# Nanobody replacements against a Marinilactibacillus heavy-metal-associated domain

How does a nanobody grip a small surface made mostly of polar side chains and exposed backbone? Such groups are already well served by water, so a binder has to repay each one it buries. That is the problem posed by this site on a heavy-metal-associated domain-containing protein from Marinilactibacillus. All structures and outcomes below are computed predictions, with nothing measured at the bench.

Target sequence: MKQQLTIKGMKCEGCVNNVQQNLASISTVEKVSVDLDNQTADVDSLTGITEEEAQEALAATAYQVTAIQ

Starting nanobody: QVQLQESGGGLVQAGGSLRLSCAASGSISSFLLTGWYRQAPGKEREFVAGIDNRDRTYYADSVKGRFTISRDNAKNTVYLQMNSLKPEDTAVYYCAVREAPYPIKYGGTLEPFYYWGQGTQVTVSS

Backbone model:
Amino acid sequence: MKQQLTIKGMKCEGCVNNVQQNLASISTVEKVSVDLDNQTADVDSLTGITEEEAQEALAATAYQVTAIQ
Amino acid sequence: QVQLQESGGGLVQAGGSLRLSCAASGSISSFLLTGWYRQAPGKEREFVAGIDNRDRTYYADSVKGRFTISRDNAKNTVYLQMNSLKPEDTAVYYCAVREAPYPIKYGGTLEPFYYWGQGTQVTVSS
Repeated sequence: MKQQLTIKGMKCEGCVNNVQQNLASISTVEKVSVDLDNQTADVDSLTGITEEEAQEALAATAYQVTAIQ
Repeated sequence: QVQLQESGGGLVQAGGSLRLSCAASGSISSFLLTGWYRQAPGKEREFVAGIDNRDRTYYADSVKGRFTISRDNAKNTVYLQMNSLKPEDTAVYYCAVREAPYPIKYGGTLEPFYYWGQGTQVTVSS
């Protein structure tokens, strides 16, 4: 299942790596690709993820999930 | 590194039940996700059910309410109980485990690594 997250607070390439690692640690997530310029992450998952699951994965960070499509 | 052995497949009538087992050579609770996938002839392999390292379970919509995944950590074994079987469930069923992804230093796409079993045939006759 393919979804696009909008993520507030990504400012640099180090932010991209953090977001990728944290989202990819969600057990059902198969792919994560982050676009710094657009402030988005493309996520492919086995069963889909919720905004709550995505925000929980980023809970130790300053990044906020503002939308999921 | 990890070896997976499926068992329990076979021929069953529609409405019947089967229980698949997947025995692992290492600690199965340490994997991020352990699960079952299936591939019917001429179709892509699809996710069926999984159990994660926090004991949360996940099911494809097509099997919810009919299939149950469970894990016995003492035996390093994951089970798939399949009830109310339909001819559409006919496939080769694969056990797979997934590790946490390895760190990368720059952007791109991050994908997990899987270890796969050899598969067991399930055939549901009408």

Numbering is sequential along each chain and follows no antibody scheme. The site runs from a target helix (Asn17, Gln20, Gln21, Ala24, Ser25) through a loop (Ile26 to Val29) into a strand (Glu30 to Ser33), with Leu46, Thr47, Glu53 and Glu56 nearby. The nanobody's CDR3 lies across the helix and strand, while CDR1 and CDR2 meet the loop. Every replacement is in the binder, and each trial is compared with the current lead, initially the starting nanobody.

## Trial 1: Y58W and P103F

Predicted affinity is essentially unchanged. In CDR2, Tyr58 hydrogen-bonds to target Ser27 and rests against Thr28. Tryptophan gives up the bond but reaches target Thr47 as well, possibly an even trade. In CDR3, Pro103 grazes target Gln21, while phenylalanine finds no steady partner. Neither replacement is kept.

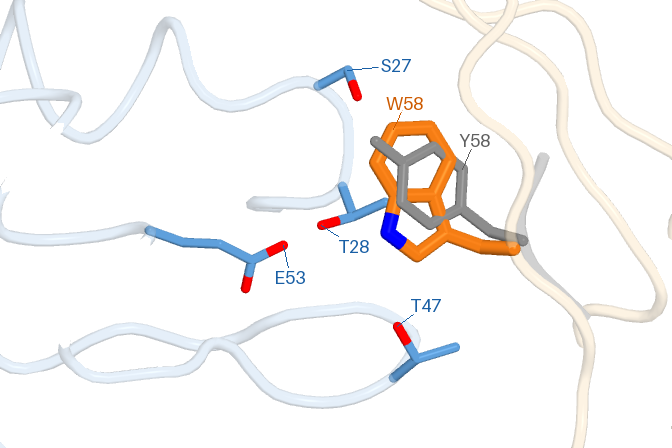
Y58W near Ser27, Thr28 and Thr47, with the old side chain gray, the new one orange and target residues blue. Here and below, any dashes link polar atoms that lie close in one sampled model; the discussion ignores those that don't recur across predictions.

## Trial 2: D52Y and Y114S

This pair is predicted to impair binding. Asp52 in CDR2 hydrogen-bonds to target Ser27, and Tyr114 in CDR3 to target Glu30. The variant cannot be placed reliably, so its contacts are unknown. Plausibly tyrosine is too bulky for the aspartate's spot, or serine too short to reach Glu30. The starting design stays.

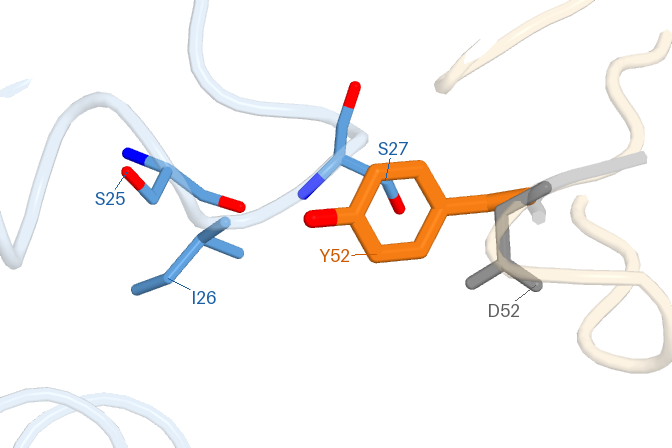
D52Y beside target Ser25, Ile26 and Ser27, with the variant laid onto the earlier design's pose.

## Trial 3: E111V and P112A

Predicted affinity rises, and this becomes the current lead. In CDR3, Val111 lies against target Lys31 much as glutamate does. Proline at 112 has no backbone NH to donate, whereas alanine does, and Ala112 forms a backbone-to-backbone hydrogen bond with target Glu30. Better pairing with the strand is a likely explanation, although the replacements arrive together. Binder Arg98 also gains a bond to the backbone of target Ile26.

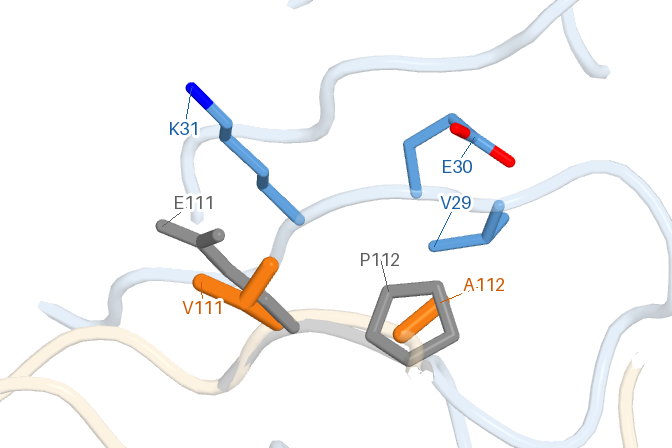
P112A and E111V alongside target Val29, Glu30 and Lys31.

## Trial 4: T34S, Y58H and K105R

The combination is computed to be favorable and is carried forward. Position 34 in CDR1 has no steady target contact either way. His58 stays against target Thr28 but lacks tyrosine's bond to Ser27. In CDR3, Lys105 bonds to target Asn17 and Gln20, while arginine holds neither steadily here, though it does in later models. These contacts do not explain the gain.

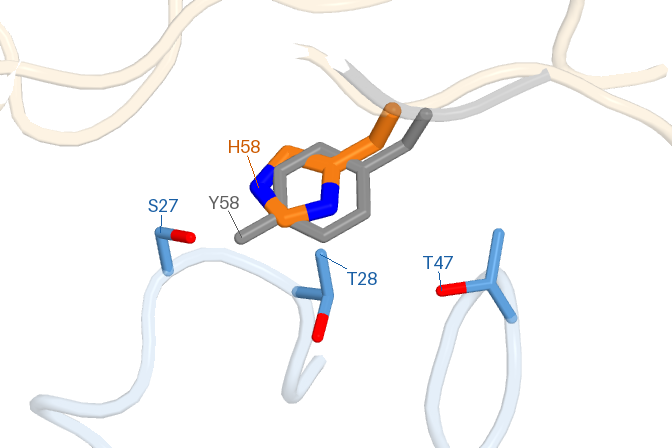
Y58H near target Ser27, Thr28 and Thr47.

## Trial 5: P103V and Y106V

These CDR3 replacements are predicted to stabilize the complex, and both join the current lead. Val103 only brushes target Gln21 and Ala24, and position 106 has no steady partner before or after. Elsewhere, binder Arg54 gains a salt bridge with target Glu56, while Tyr37 and Pro101 lose contacts. The benefit may come indirectly, from how the nanobody settles.

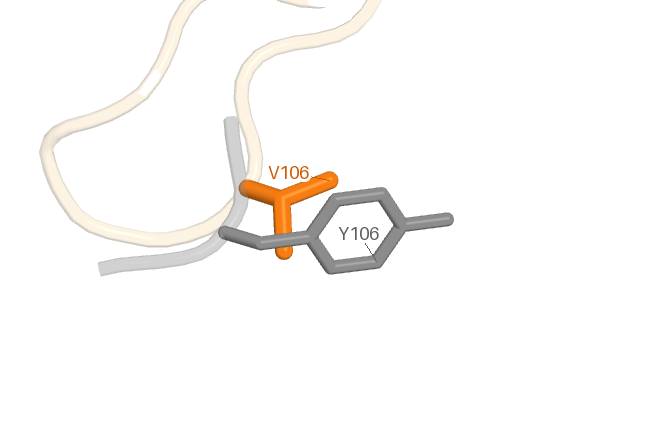
Y106V, with no target residue close enough to be drawn.

## Trial 6: H58R and L110M

Predicted affinity falls, so the current lead stands. Arg58 keeps the contact with target Thr28 and adds a salt bridge to Glu53, but binder Asp52 loses its bond to Ser27. In CDR3, Met110 lies against target Gln20 and Gln21 and pairs with the Val32 backbone, as leucine does. The lost bond or methionine's flexibility may outweigh the new charge pair.

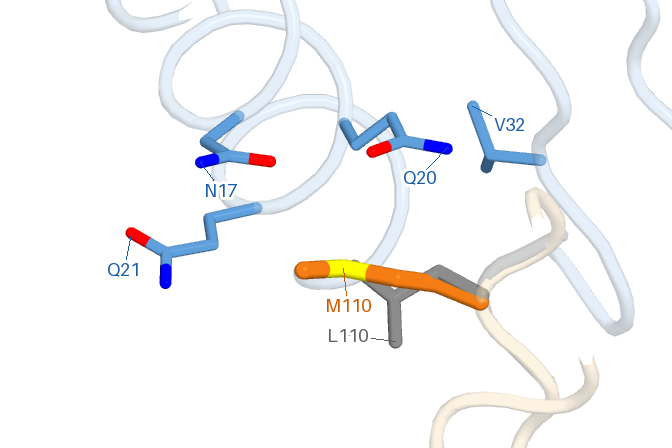
L110M among target Asn17, Gln20, Gln21 and Val32.

## Trial 7: R98T and Y114N

Predicted affinity drops sharply, and the pair is discarded. Arg98 in CDR3 hydrogen-bonds to the backbone of target Ala24, Ile26, Ser27 and Val29, a job that suits its long reach and fan of donors. Tyr114 both bonds to and leans on target Glu30. No dependable complex emerges, probably because the shorter threonine and asparagine cannot span these gaps.

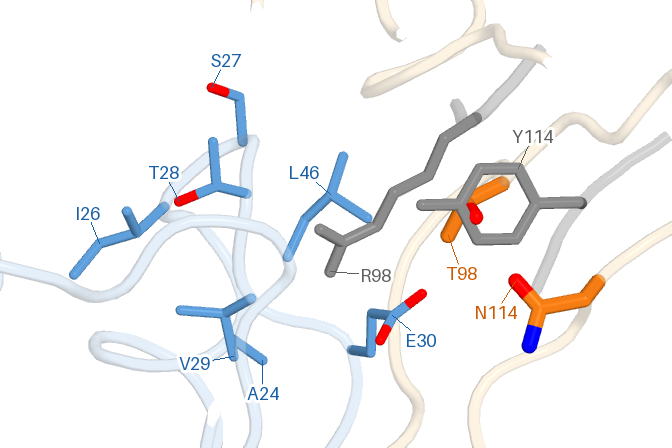
R98T and Y114N with target Ala24, Ile26 through Glu30, and Leu46.

## Trial 8: N53D, E99L and Y102G

This set is predicted to improve binding and becomes the current lead. Position 53 in CDR2 and positions 99 and 102 in CDR3 make no steady target contact before or after. Binder Asp52 even loses some packing against target Ser27. An effect on loop shape is possible, but the contacts offer no explanation.

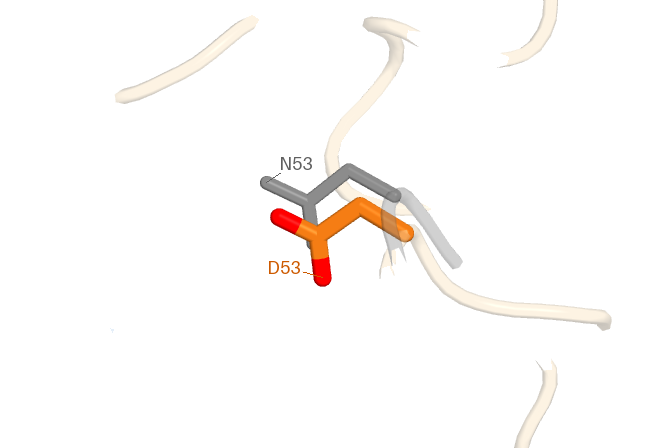
N53D, with no target residue within drawing range.

## Trial 9: Y59F, T109V and L110F

The trio is computed to be strongly unfavorable and is dropped. Position 59 in CDR2 skims target Thr47 either way. In CDR3, Thr109 touches target Lys31 and Ser33, while valine keeps only Ser33. Phe110 retains leucine's contacts and adds target Ala24, yet binder Arg105 loses its bond to Gln20 and Leu33 leaves Ser27. The larger ring may nudge its neighbors out of place.

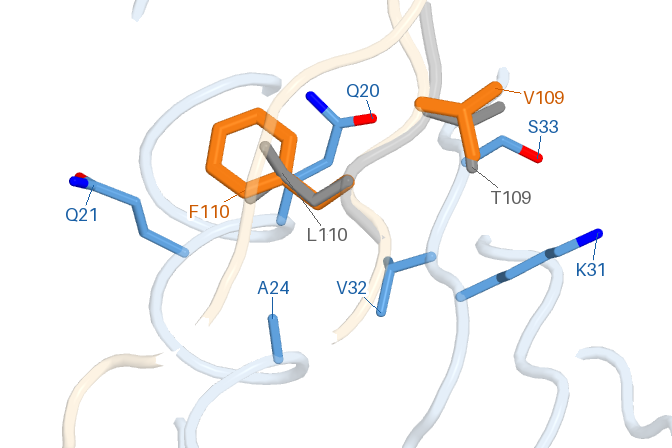
L110F and T109V near target Gln20, Gln21, Ala24 and Lys31 through Ser33.

## Trial 10: G108T and A112T

Predicted affinity decreases, and neither CDR3 replacement is retained. Thr108 preserves glycine's backbone bond to target Gln20. Thr112 keeps alanine's contacts and adds bonds to the backbone of target Val29 and Glu30, but binder Tyr114 loses its hold on Glu30. The new bonds may come at that neighbor's expense, or position 108 may need glycine's freedom.

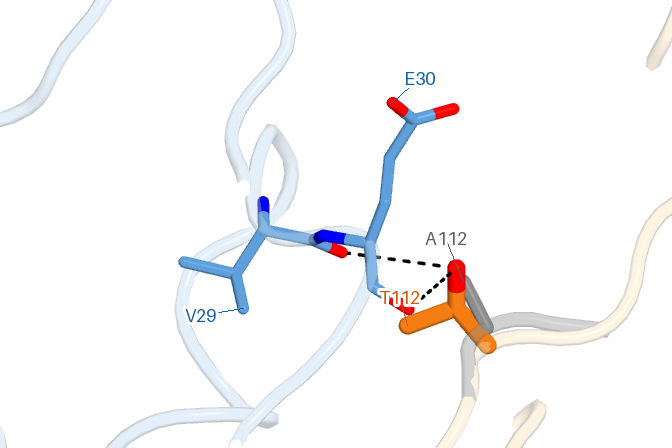
A112T next to target Val29 and Glu30.

## Trial 11: L33S, H58T and L110V

These replacements are predicted to destabilize the complex greatly, leaving the current lead in place. Ser33 in CDR1 still touches target Ser27, while Thr58 trades target Thr28 for Thr47. Val110 keeps the backbone pairing but no longer reaches target Gln21. Binder Leu32 loses its Ser27 contact, and Asp52 its Ser27 bond. Shrinking these side chains together seems to loosen the fit at both helix and loop.

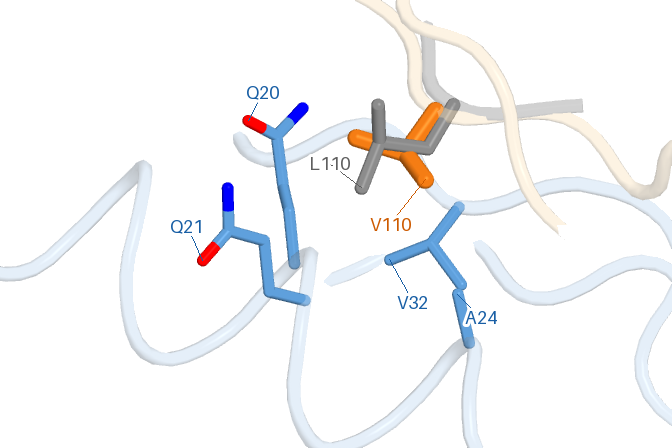
L110V near target Gln20, Gln21, Ala24 and Val32.

## Trial 12: A100Q and P101G

Predicted affinity increases, and both CDR3 replacements are carried forward. Pro101 only grazes target Ala24, and neither new residue has a steady partner. Binder Asp52 regains its packing against target Ser27. Exchanging rigid proline for glycine may let the loop relax, though the contacts cannot establish this.

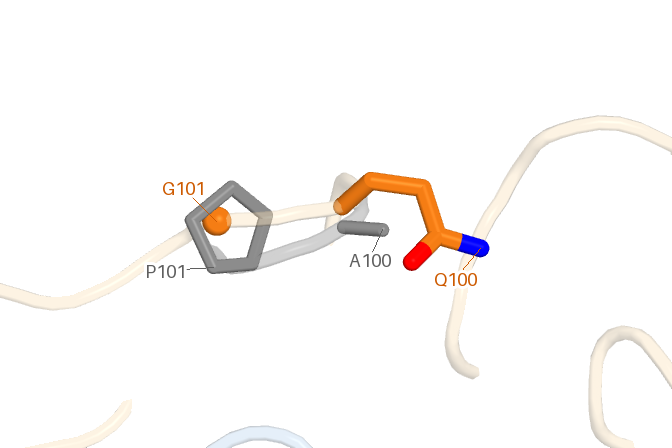
P101G and A100Q, with no target residue near enough to show.

## Trial 13: R105I and L110K

Predicted affinity falls steeply, and the variant is set aside. Arg105 now bonds to target Asn17 and Gln20, which isoleucine's hydrocarbon side chain cannot do. Lys110 preserves leucine's contacts but brings a charge with no salt-bridge partner. Either could be costly, and binder Leu33 also slips off target Ser27.

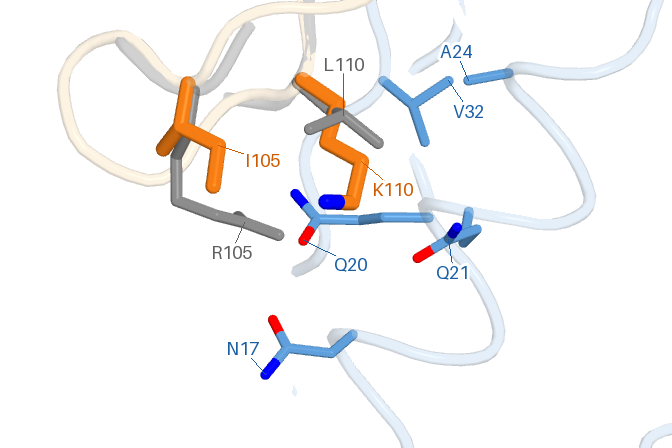
L110K and R105I by target Asn17, Gln20, Gln21, Ala24 and Val32.

## Trial 14: L33N, D52Y and A112H

The combination is predicted to impair binding severely and is not adopted. Binder Leu33 and Asp52 both meet target Ser27, and Ala112 sits against Glu30. The variant's placement is too uncertain to read contacts from. Crowding by the new rings is plausible, and D52Y again accompanies an unresolved complex, though never alone.

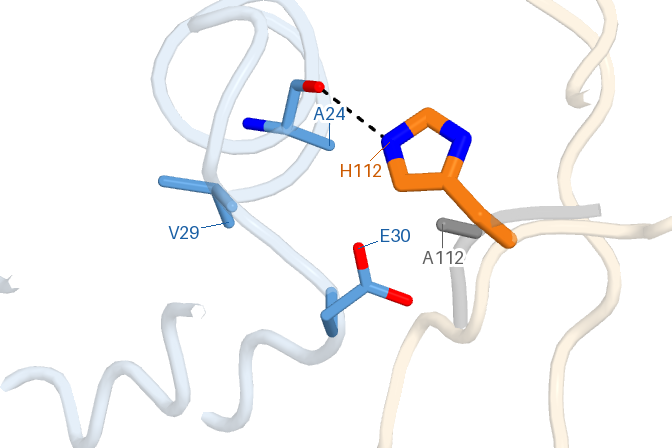
A112H near target Ala24, Val29 and Glu30.

## Trial 15: L32S, R98G and L110Y

This set is computed to be highly unfavorable, so the current lead remains. It alters Leu32 in CDR1, which rests on target Ser27, along with Arg98 at the target loop and Leu110 at the helix. No trustworthy binding geometry results. Glycine cannot supply arginine's side-chain bonds, a likely cost, but the blame cannot be divided.

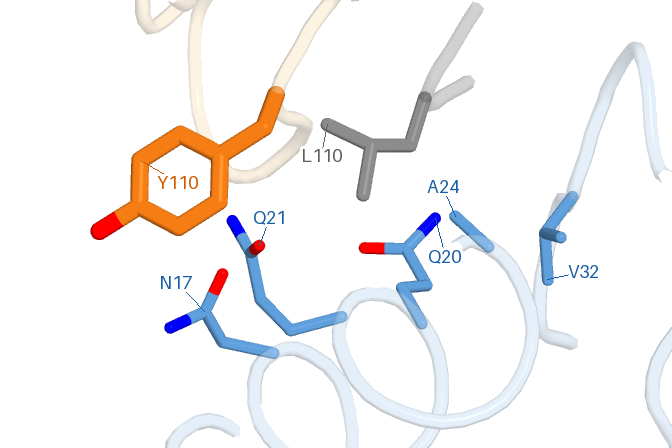
L110Y near target Asn17, Gln20, Gln21, Ala24 and Val32, with the variant superimposed on the earlier design's pose.

## Trial 16: H58Y and V111E

Predicted affinity holds about level, and the current lead is retained. Both replacements restore starting residues: Tyr58 still touches target Thr28, and Glu111 target Lys31, while binder Thr109 loses target Ser33. Unless their effects cancel, both positions are tolerant, which points tentatively to P112A as the useful part of trial 3.

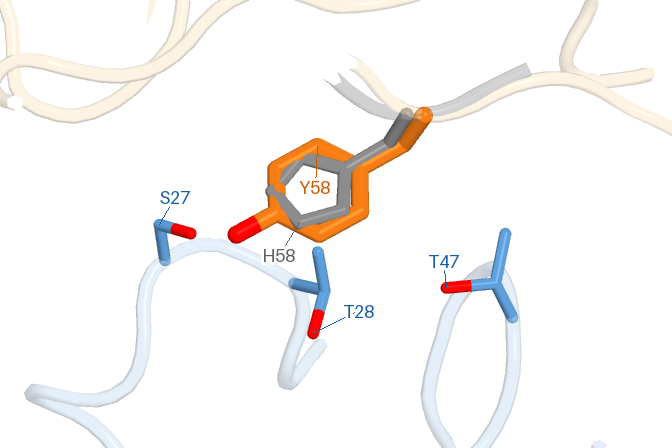
H58Y beside target Ser27, Thr28 and Thr47.

## The resulting design

The best design overall comes from trial 12. It carries T34S, N53D, Y58H, E99L, A100Q, P101G, Y102G, P103V, K105R, Y106V, E111V and P112A. Its predicted affinity is far above the start's, and its interface is modelled with confidence.

Final nanobody: QVQLQESGGGLVQAGGSLRLSCAASGSISSFLLSGWYRQAPGKEREFVAGIDDRDRTHYADSVKGRFTISRDNAKNTVYLQMNSLKPEDTAVYYCAVRLQGGVIRVGGTLVAFYYWGQGTQVTVSS

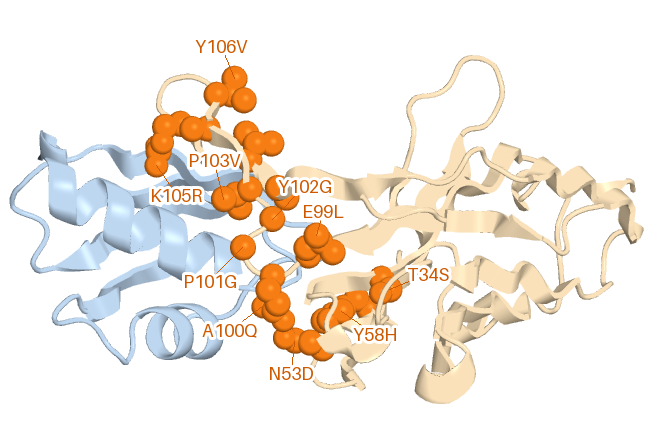
The whole final complex, with the target pale blue, the binder pale orange and side chains that differ from the start as orange spheres.

## What this target wants

The predictions favor a binder that satisfies the target's exposed backbone. Arg98 supplies long-reaching donors to the loop, while the backbones of Leu110 and Ala112 pair with target Val32 and Glu30. Position 112 appears to suit a small residue with a free NH. Position 110 appears to suit a medium, branched, nonpolar side chain, since every variant replacing leucine fares worse, although always alongside other changes.

Around that core, the models favor compact, polar Asp52 and the nonpolar Leu32 and Leu33 at target Ser27, and Tyr114's ring and hydroxyl at Glu30. They also retain a long donor at binder position 105 for target Asn17 and Gln20, the Gly108 and Thr109 turn, Arg54 opposite target Glu56, and framework Tyr37 and Phe47 against target Leu46. Position 58 accepts several aromatic rings, and 111 takes valine or glutamate.

The predictions argue against shortening Arg98 or Tyr114, adding bulk at 52 or 112, and gaining a new contact at the cost of an established one. They leave most room for change in CDR3 positions 99 to 103 and 106, where predicted gains come with little direct target contact.